# Fitting a minibinder to an ArsR family regulator

A serine on one of the target's helices sits in the middle of this site, ringed by side chains of the starting minibinder. The target is a bacterial transcriptional regulator of the ArsR family. All structures and binding changes here are computed, and none has been checked by measurement.

Target: MDYLTENQYSEGNWKEELAILTKALGHPHRVSIIKFLSQRDQKDKCMCKDIVEVLPIAQSTVSQHLKILKESGWIIGEIDGPKVCYCLRDGIIEHYKMLISRL

Starting binder: GDVSDADIDYYLRQMRRLYPKIGPDEGRRFFRASLARHRALDNAPNVEDDAIDAFSRDLHAYFRRVLGPDASDADVLRAVKRFSRAFDALQ

Folding the sequences together gives this model.
């Protein structure tokens, strides 16, 4: 196997994932959103519209923060009937901890 | 685009019942400007934290003025949240 190809895949994949996730987490309101979602029971990992009621941030900025978190892969958006819900991506916190451990 | 003056006036009336210091003309201008900023941020291909933070600060500053110096931070935040719900309804 080509040494350069294998190294580029290994170094590029985990470093790029770490950079994307870290940049998305680099705002206190987004940390608060992730913390809130992480503390819910397995059955309640998703949040439908309730996130704006319980967070100390304006609803107009919550939608922008959620977009950033979704595009980075921290959360997923799901349609639940007429509502849109946001959930932590399964295993994402443990995955992020693992990426950090490679530093 | 899709937002009429009647739609804005409906939500402004609801807000003015709760916060009577909001002037009718000044409040309409602020609501329309805030909706345009919200849509611009939603449509941006690269949402910047500085733009998000500036919008949030401007919303809080407006309602700090409306509620006056004795209002708690929680009261200001509640007013901002109530005002911002109209953006979802008008999407």
């Amino acid at each position: 196997m080509d040494y350069l190809t294998e190294n580029q895949y290994s170094e590029g994949n985990w470093k790029e994932e770490l950079a994307i996730l870290t940049k998305a987490l680099g705002h206190p309101h987004r940390v608060s959103i992730i913390k809130f979602l992480s503390q819910r029971d397995q059955k309640d990992k998703c949040m439908c519209k309730d996130i704006v009621e319980v967070l100390p941030i304006a609803q107009s900025t919550v939608s922008q923060h959620l977009k950033i978190l979704k595009e980075s892969g921290w959360i997923i958006g799901e349609i639940d009937g007429p509502k849109v819900c946001y959930c932590l991506r399964d295993g994402i916190i443990e995955h992020y901890k693992m990426l950090i451990s490679r530093l | 685009g899709d937002v009429s003056d009647a739609d804005i006036d409906y939500y402004l009336r609801q807000m003015r019942r709760l916060y009577p210091k909001i002037g009718p003309d000044e409040g309409r201008r602020f609501f329309r400007a805030s909706l345009a900023r919200h849509r611009a941020l939603d449509n941006a291909p690269n949402v910047e934290d500085d733009a998000i933070d500036a919008f949030s600060r401007d919303l809080h500053a407006y309602f700090r003025r409306v509620l006056g110096p004795d209002a708690s931070d929680a009261d200001v935040l509640r007013a901002v949240k109530r005002f911002s719900r109209a953006f979802d309804a008008l999407q």

That serine is target S60. The binder meets the site with helices 2, 3 and 4 and a loop.

## V47N/I52T/F55A/K81I

Q: Does V47N/I52T/F55A/K81I hurt binding?

A: Yes, predicted binding falls sharply. Originally, V47 rests on target K67 and I68, I52 on target T61, Q64 and H65, and F55 on target S60, while K81 hydrogen-bonds to the target backbone at V52 and L55. The mutant cannot be placed reliably, and no single swap can be blamed. The starting design stays.

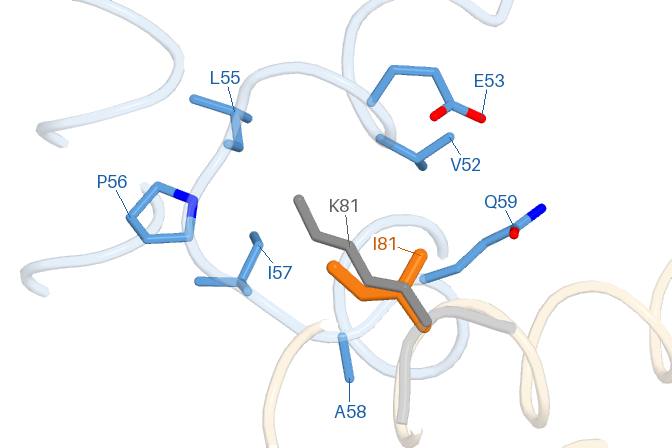
K81I, overlaid on the earlier pose near target V52, L55 and P56, with the old side chain gray, the new orange and the target blue. Here and below, any dashes link polar atoms that lie close in one sampled model; the text counts only contacts that most of the models share.

## S84T

Q: If I introduce S84T, what happens to binding?

A: Predicted binding stays put. On helix 4, serine lies against target Q59 and S60, whereas threonine keeps only S60. The extra methyl brings no evident benefit and is not kept.

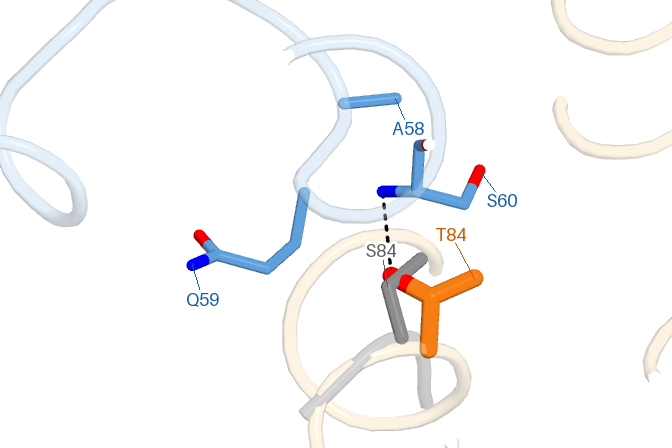
S84T beside target A58, Q59 and S60.

## L59Y

Q: My colleague thinks L59Y weakens binding. Is that true?

A: No, predicted binding is comparable. The helix 3 leucine grazes target S60, and tyrosine leans on target A58 instead. The trade looks even, so leucine stays.

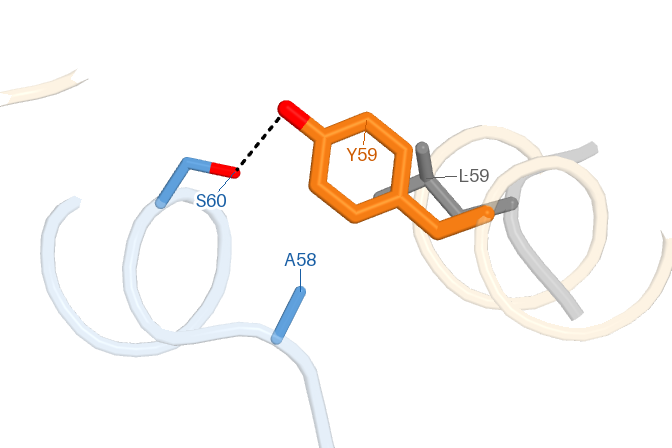
L59Y beside target A58 and S60.

## I52A

Q: Does I52A hurt binding?

A: Yes, the predicted loss is large. This helix 3 isoleucine nestles against target T61, Q64 and H65, and with alanine no dependable pose emerges. A lone methyl probably cannot fill that space. Isoleucine stays.

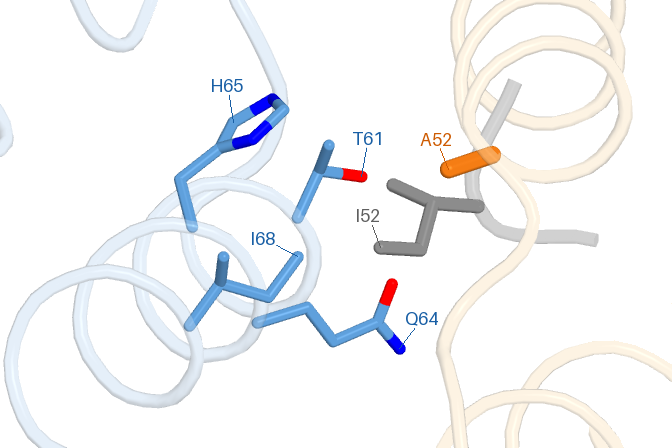
I52A beside target T61, Q64, H65 and I68.

## D53Q

Q: What happens if I introduce D53Q?

A: Predicted binding decreases. The helix 3 aspartate hydrogen-bonds to target H27. Longer, neutral glutamine may suit that histidine less well, although the mutant's pose is too uncertain to tell. Aspartate stays.

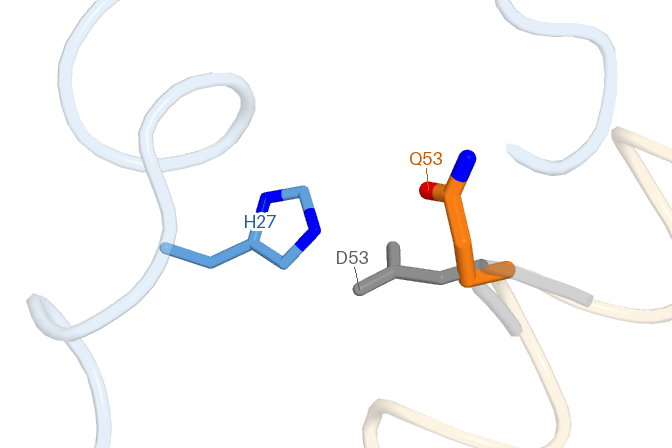
D53Q beside target H27.

## S56E

Q: Does the S56E mutant bind more poorly, as my colleague suspects?

A: No, it is predicted to bind more strongly. Serine on helix 3 only brushes target T61. Glutamate lies along target I57, A58 and T61, hydrogen-bonding to T61 and the A58 backbone. Carboxylates often suit the start of a helix, which may explain the gain.

Elsewhere, binder S84 gains a bond to the target Q59 backbone, while binder D42 and A44 lose bonds to target Q64 and K67, and binder I52 leaves target T61. This becomes the best design so far.

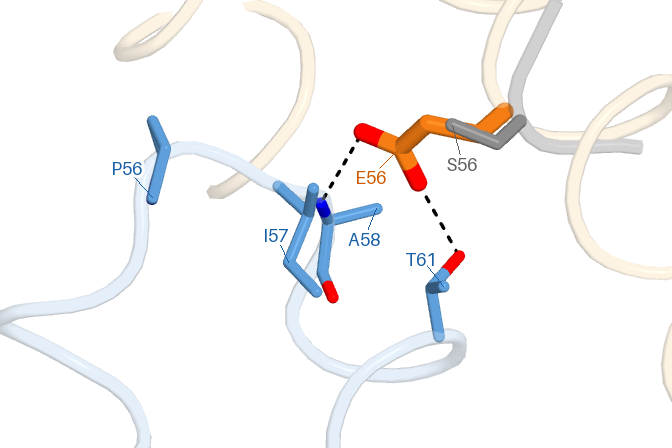
S56E beside target P56, I57, A58 and T61.

## E56T

Q: Does E56T hurt binding?

A: Yes, modelled binding weakens. Threonine still hydrogen-bonds to target T61 but loses glutamate's packing and its bond to the target A58 backbone. Binder D42 and I52 recover their lost contacts without making up the difference. Reach seems to matter, and glutamate stays.

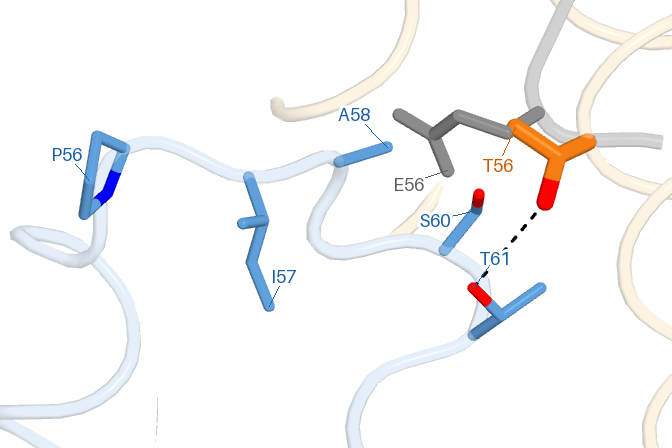
E56T beside target I57, A58 and T61.

## D42M

Q: Suppose I introduce D42M. What happens?

A: Predicted binding increases greatly. The helix 2 aspartate offers only a backbone hydrogen bond to target K67, whereas methionine spreads across target S63, Q64 and K67. Polar residues have carbon-rich stems, which a flexible, nonpolar side chain can plausibly cover.

Binder A44 regains its bond to target K67, binder D88 bonds to target S63, and binder D53 loses packing against target H27. This is now the best design so far.

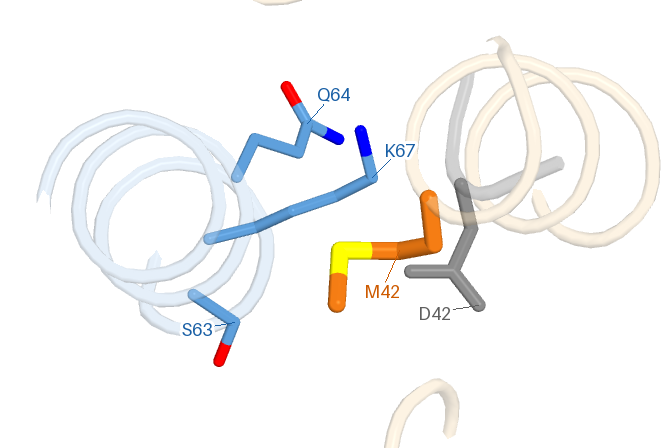
D42M beside target S63, Q64 and K67.

## A44D

Q: My colleague expects A44D to weaken binding. Does it?

A: No, computed binding is comparable. Either residue in this loop makes a backbone hydrogen bond to target K67, so the side chain appears to matter little. Alanine stays.

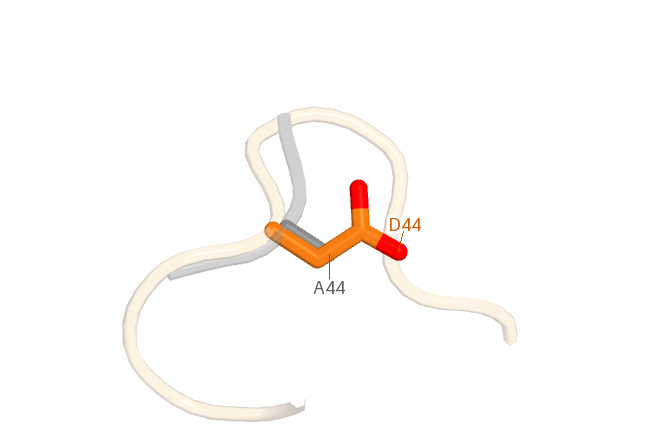
A44D, with no target residue near enough to draw.

## M42R/F55Y/L77K/F87S

Q: Does M42R/F55Y/L77K/F87S hurt binding?

A: Yes, predicted binding suffers badly. Arginine replaces methionine's packing with a backbone bond to target K67. On helix 4, L77K gives up target P56 and I57, and F87S gives up target S60. Binder K81 also loses bonds to the target backbone. Tyrosine settles against target T61, but this and other gains do not compensate. Lost nonpolar packing is a likely cause, though the swaps cannot be separated. None is kept.

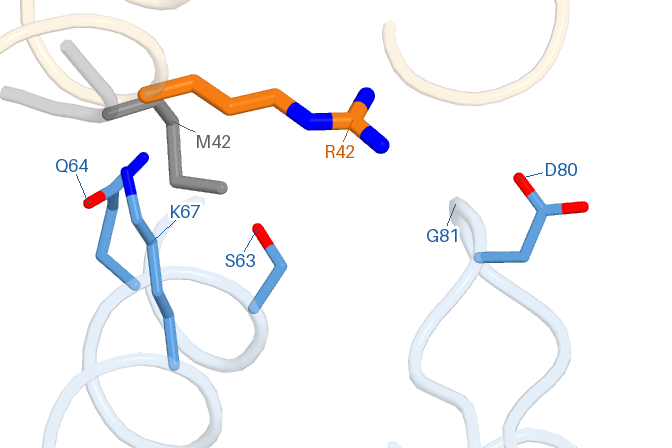
M42R beside target S63, Q64 and K67.

## M42E

Q: What happens to binding with M42E?

A: It is predicted to drop steeply. Glutamate makes only the backbone bond to target K67, and binder D88 loses its bond to target S63. Glutamate is about as long as methionine, so nonpolar character seems to count beyond length. Aspartate and arginine also fail to pack here. Methionine stays.

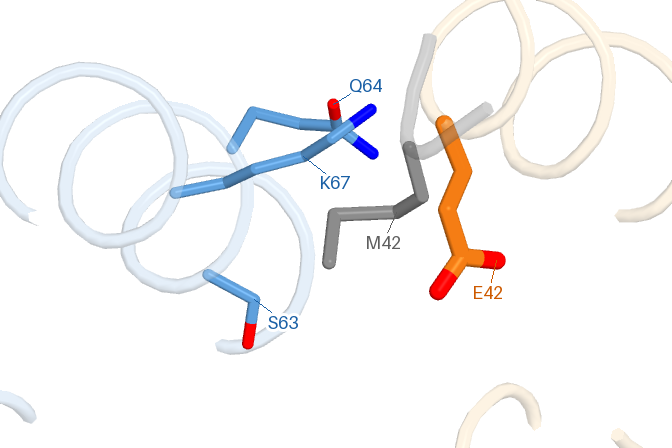
M42E beside target S63, Q64 and K67.

## R37T/F87I/D88V/A89R

Q: Is R37T/F87I/D88V/A89R a poorer binder, as my colleague believes?

A: No, predicted binding is similar. Binder positions 37 and 89 make no lasting target contact before or after. F87I loosens the contact with target S60, while D88V trades a bond to target S63 for packing against Q59 and S60. Binder E56 also loses some packing. Gains and losses may cancel, and the set is dropped.

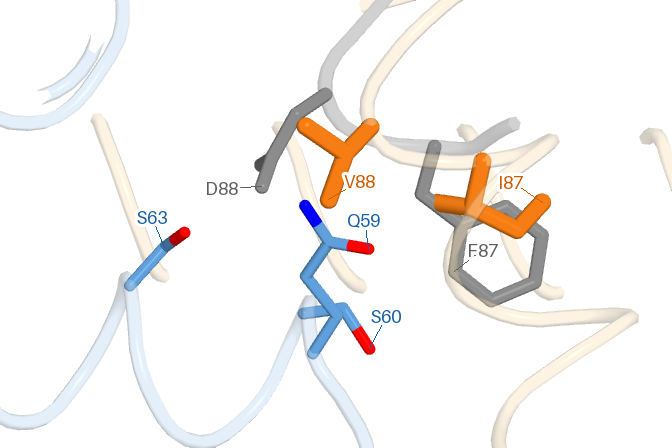
D88V and F87I beside target Q59, S60 and S63.

## I8V

Q: Does I8V hurt binding?

A: No, modelled binding is essentially unchanged. Neither residue at this helix 1 position holds a contact with the target, which fits the result. Isoleucine stays.

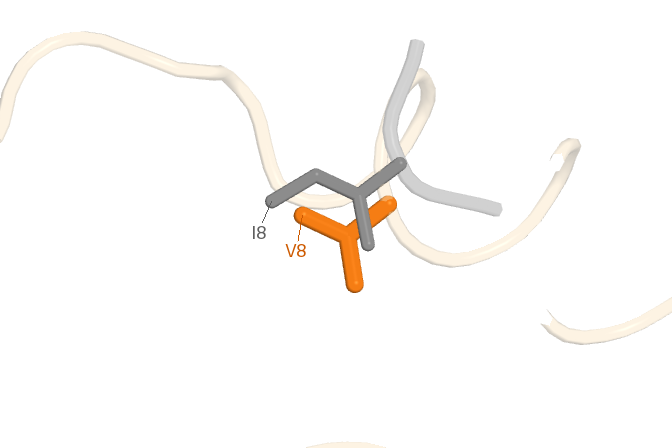
I8V, with no target residue near enough to draw.

## A36L/F55Q/R85A/D88V

Q: If I introduce A36L/F55Q/R85A/D88V, what happens?

A: Predicted binding increases. On helix 3, F55 by now only skims target S60 and Q64, whereas glutamine hydrogen-bonds to target T61 and Q64. D88V again exchanges target S63 for Q59 and S60. Binder position 36 stays off the interface, position 85 still just grazes target Q59, and binder K81 gains a backbone bond to Q59.

No swap earns the credit alone, especially as D88V also appears in a neutral mutant. All four carry forward in the best design so far.

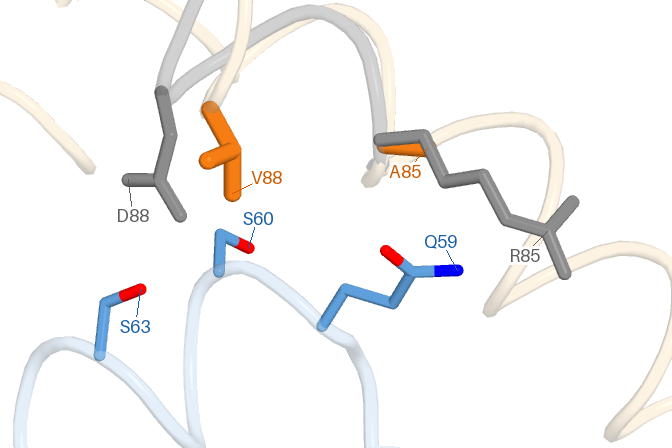
D88V and R85A beside target Q59, S60 and S63.

## S34P

Q: My colleague says S34P weakens binding. Do you agree?

A: Yes, the prediction supports your colleague. Neither residue has a stable target contact, yet binder Q55 loses its bond to target T61 and binder E56 its packing there. Proline may distort helix 2 and shift the interface indirectly. Serine stays.

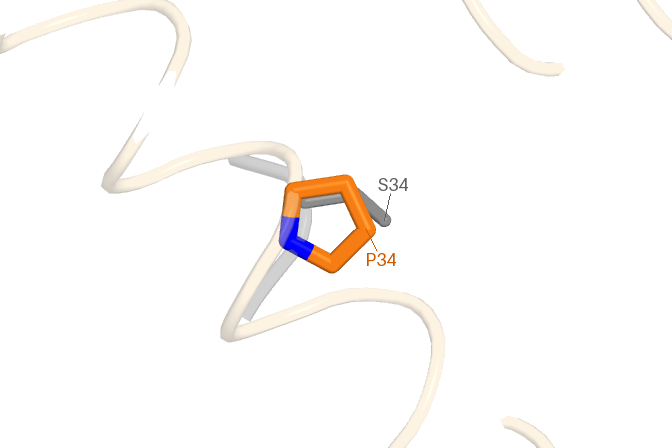
S34P, with no target residue near enough to draw.

## E56M

Q: Does E56M hurt binding?

A: Yes, computed binding declines. Methionine still rests on target I57 and A58 but loses the hydrogen bonds to A58 and T61. Bonds from binder Q55 to target T61 and binder K81 to target Q59 also go. Together with E56T, this suggests that the position needs both reach and a polar tip. Glutamate stays.

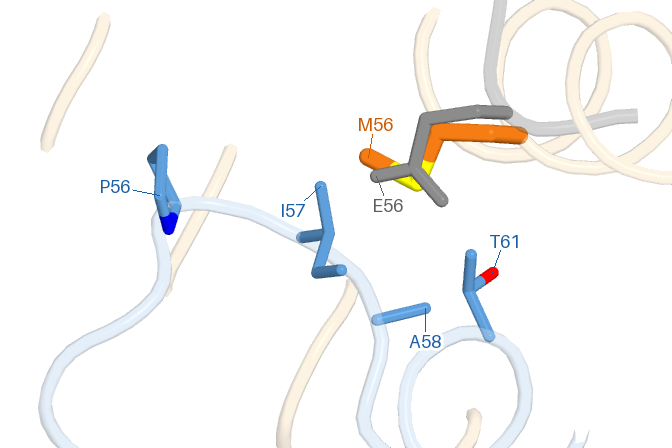
E56M beside target P56, I57, A58 and T61.

## Q55S

Q: What happens if I introduce Q55S?

A: Predicted binding holds steady. Serine loses the bonds to target T61 and Q64, while binder I52 gains packing against Q64. Either those bonds add little or the packing offsets them; the contacts do not settle which. Glutamine stays.

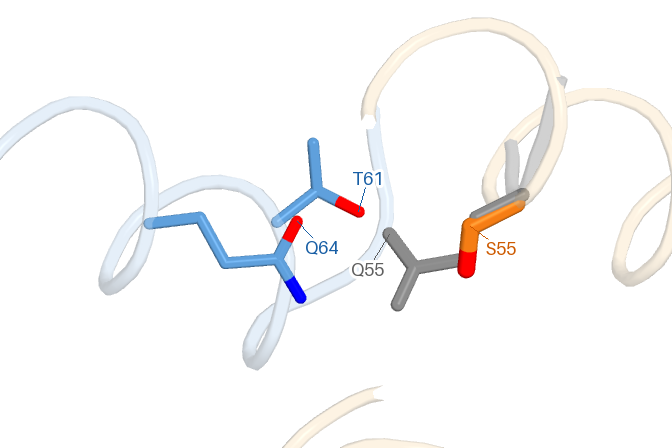
Q55S beside target T61 and Q64.

## What this target wants

The best design overall carries A36L/D42M/F55Q/S56E/R85A/D88V. It is predicted to bind far better than the start, with a confidently modelled interface.

Final binder: GDVSDADIDYYLRQMRRLYPKIGPDEGRRFFRASLLRHRALMNAPNVEDDAIDAQERDLHAYFRRVLGPDASDADVLRAVKRFSAAFVALQ

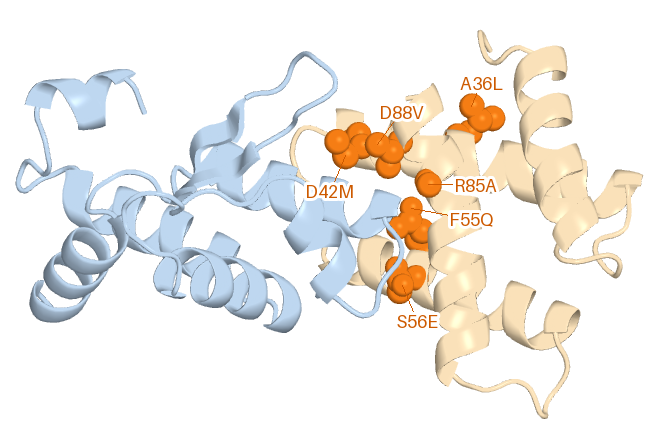
The final complex, with the target pale blue, the binder pale orange and the changed side chains as orange spheres.

The predictions favor a flexible, nonpolar methionine at binder position 42, covering target S63, Q64 and K67, and a glutamate at 56 that reaches target T61 and the A58 backbone. They also favor keeping the bulk of binder I52 near target H65 and the short carboxylate of binder D53 at target H27.

Binder L77, K81 and F87 line the target from V52 to S60, though they are changed only in groups. The salt bridge from binder D49 to target R30 persists but is untested. Binder positions 8, 44, 55, 59 and 84 tolerate the single swaps tried.

The predictions argue against charge at binder position 42, a small residue at 52, glutamine at 53, a short or nonpolar side chain at 56, and proline at 34 in helix 2.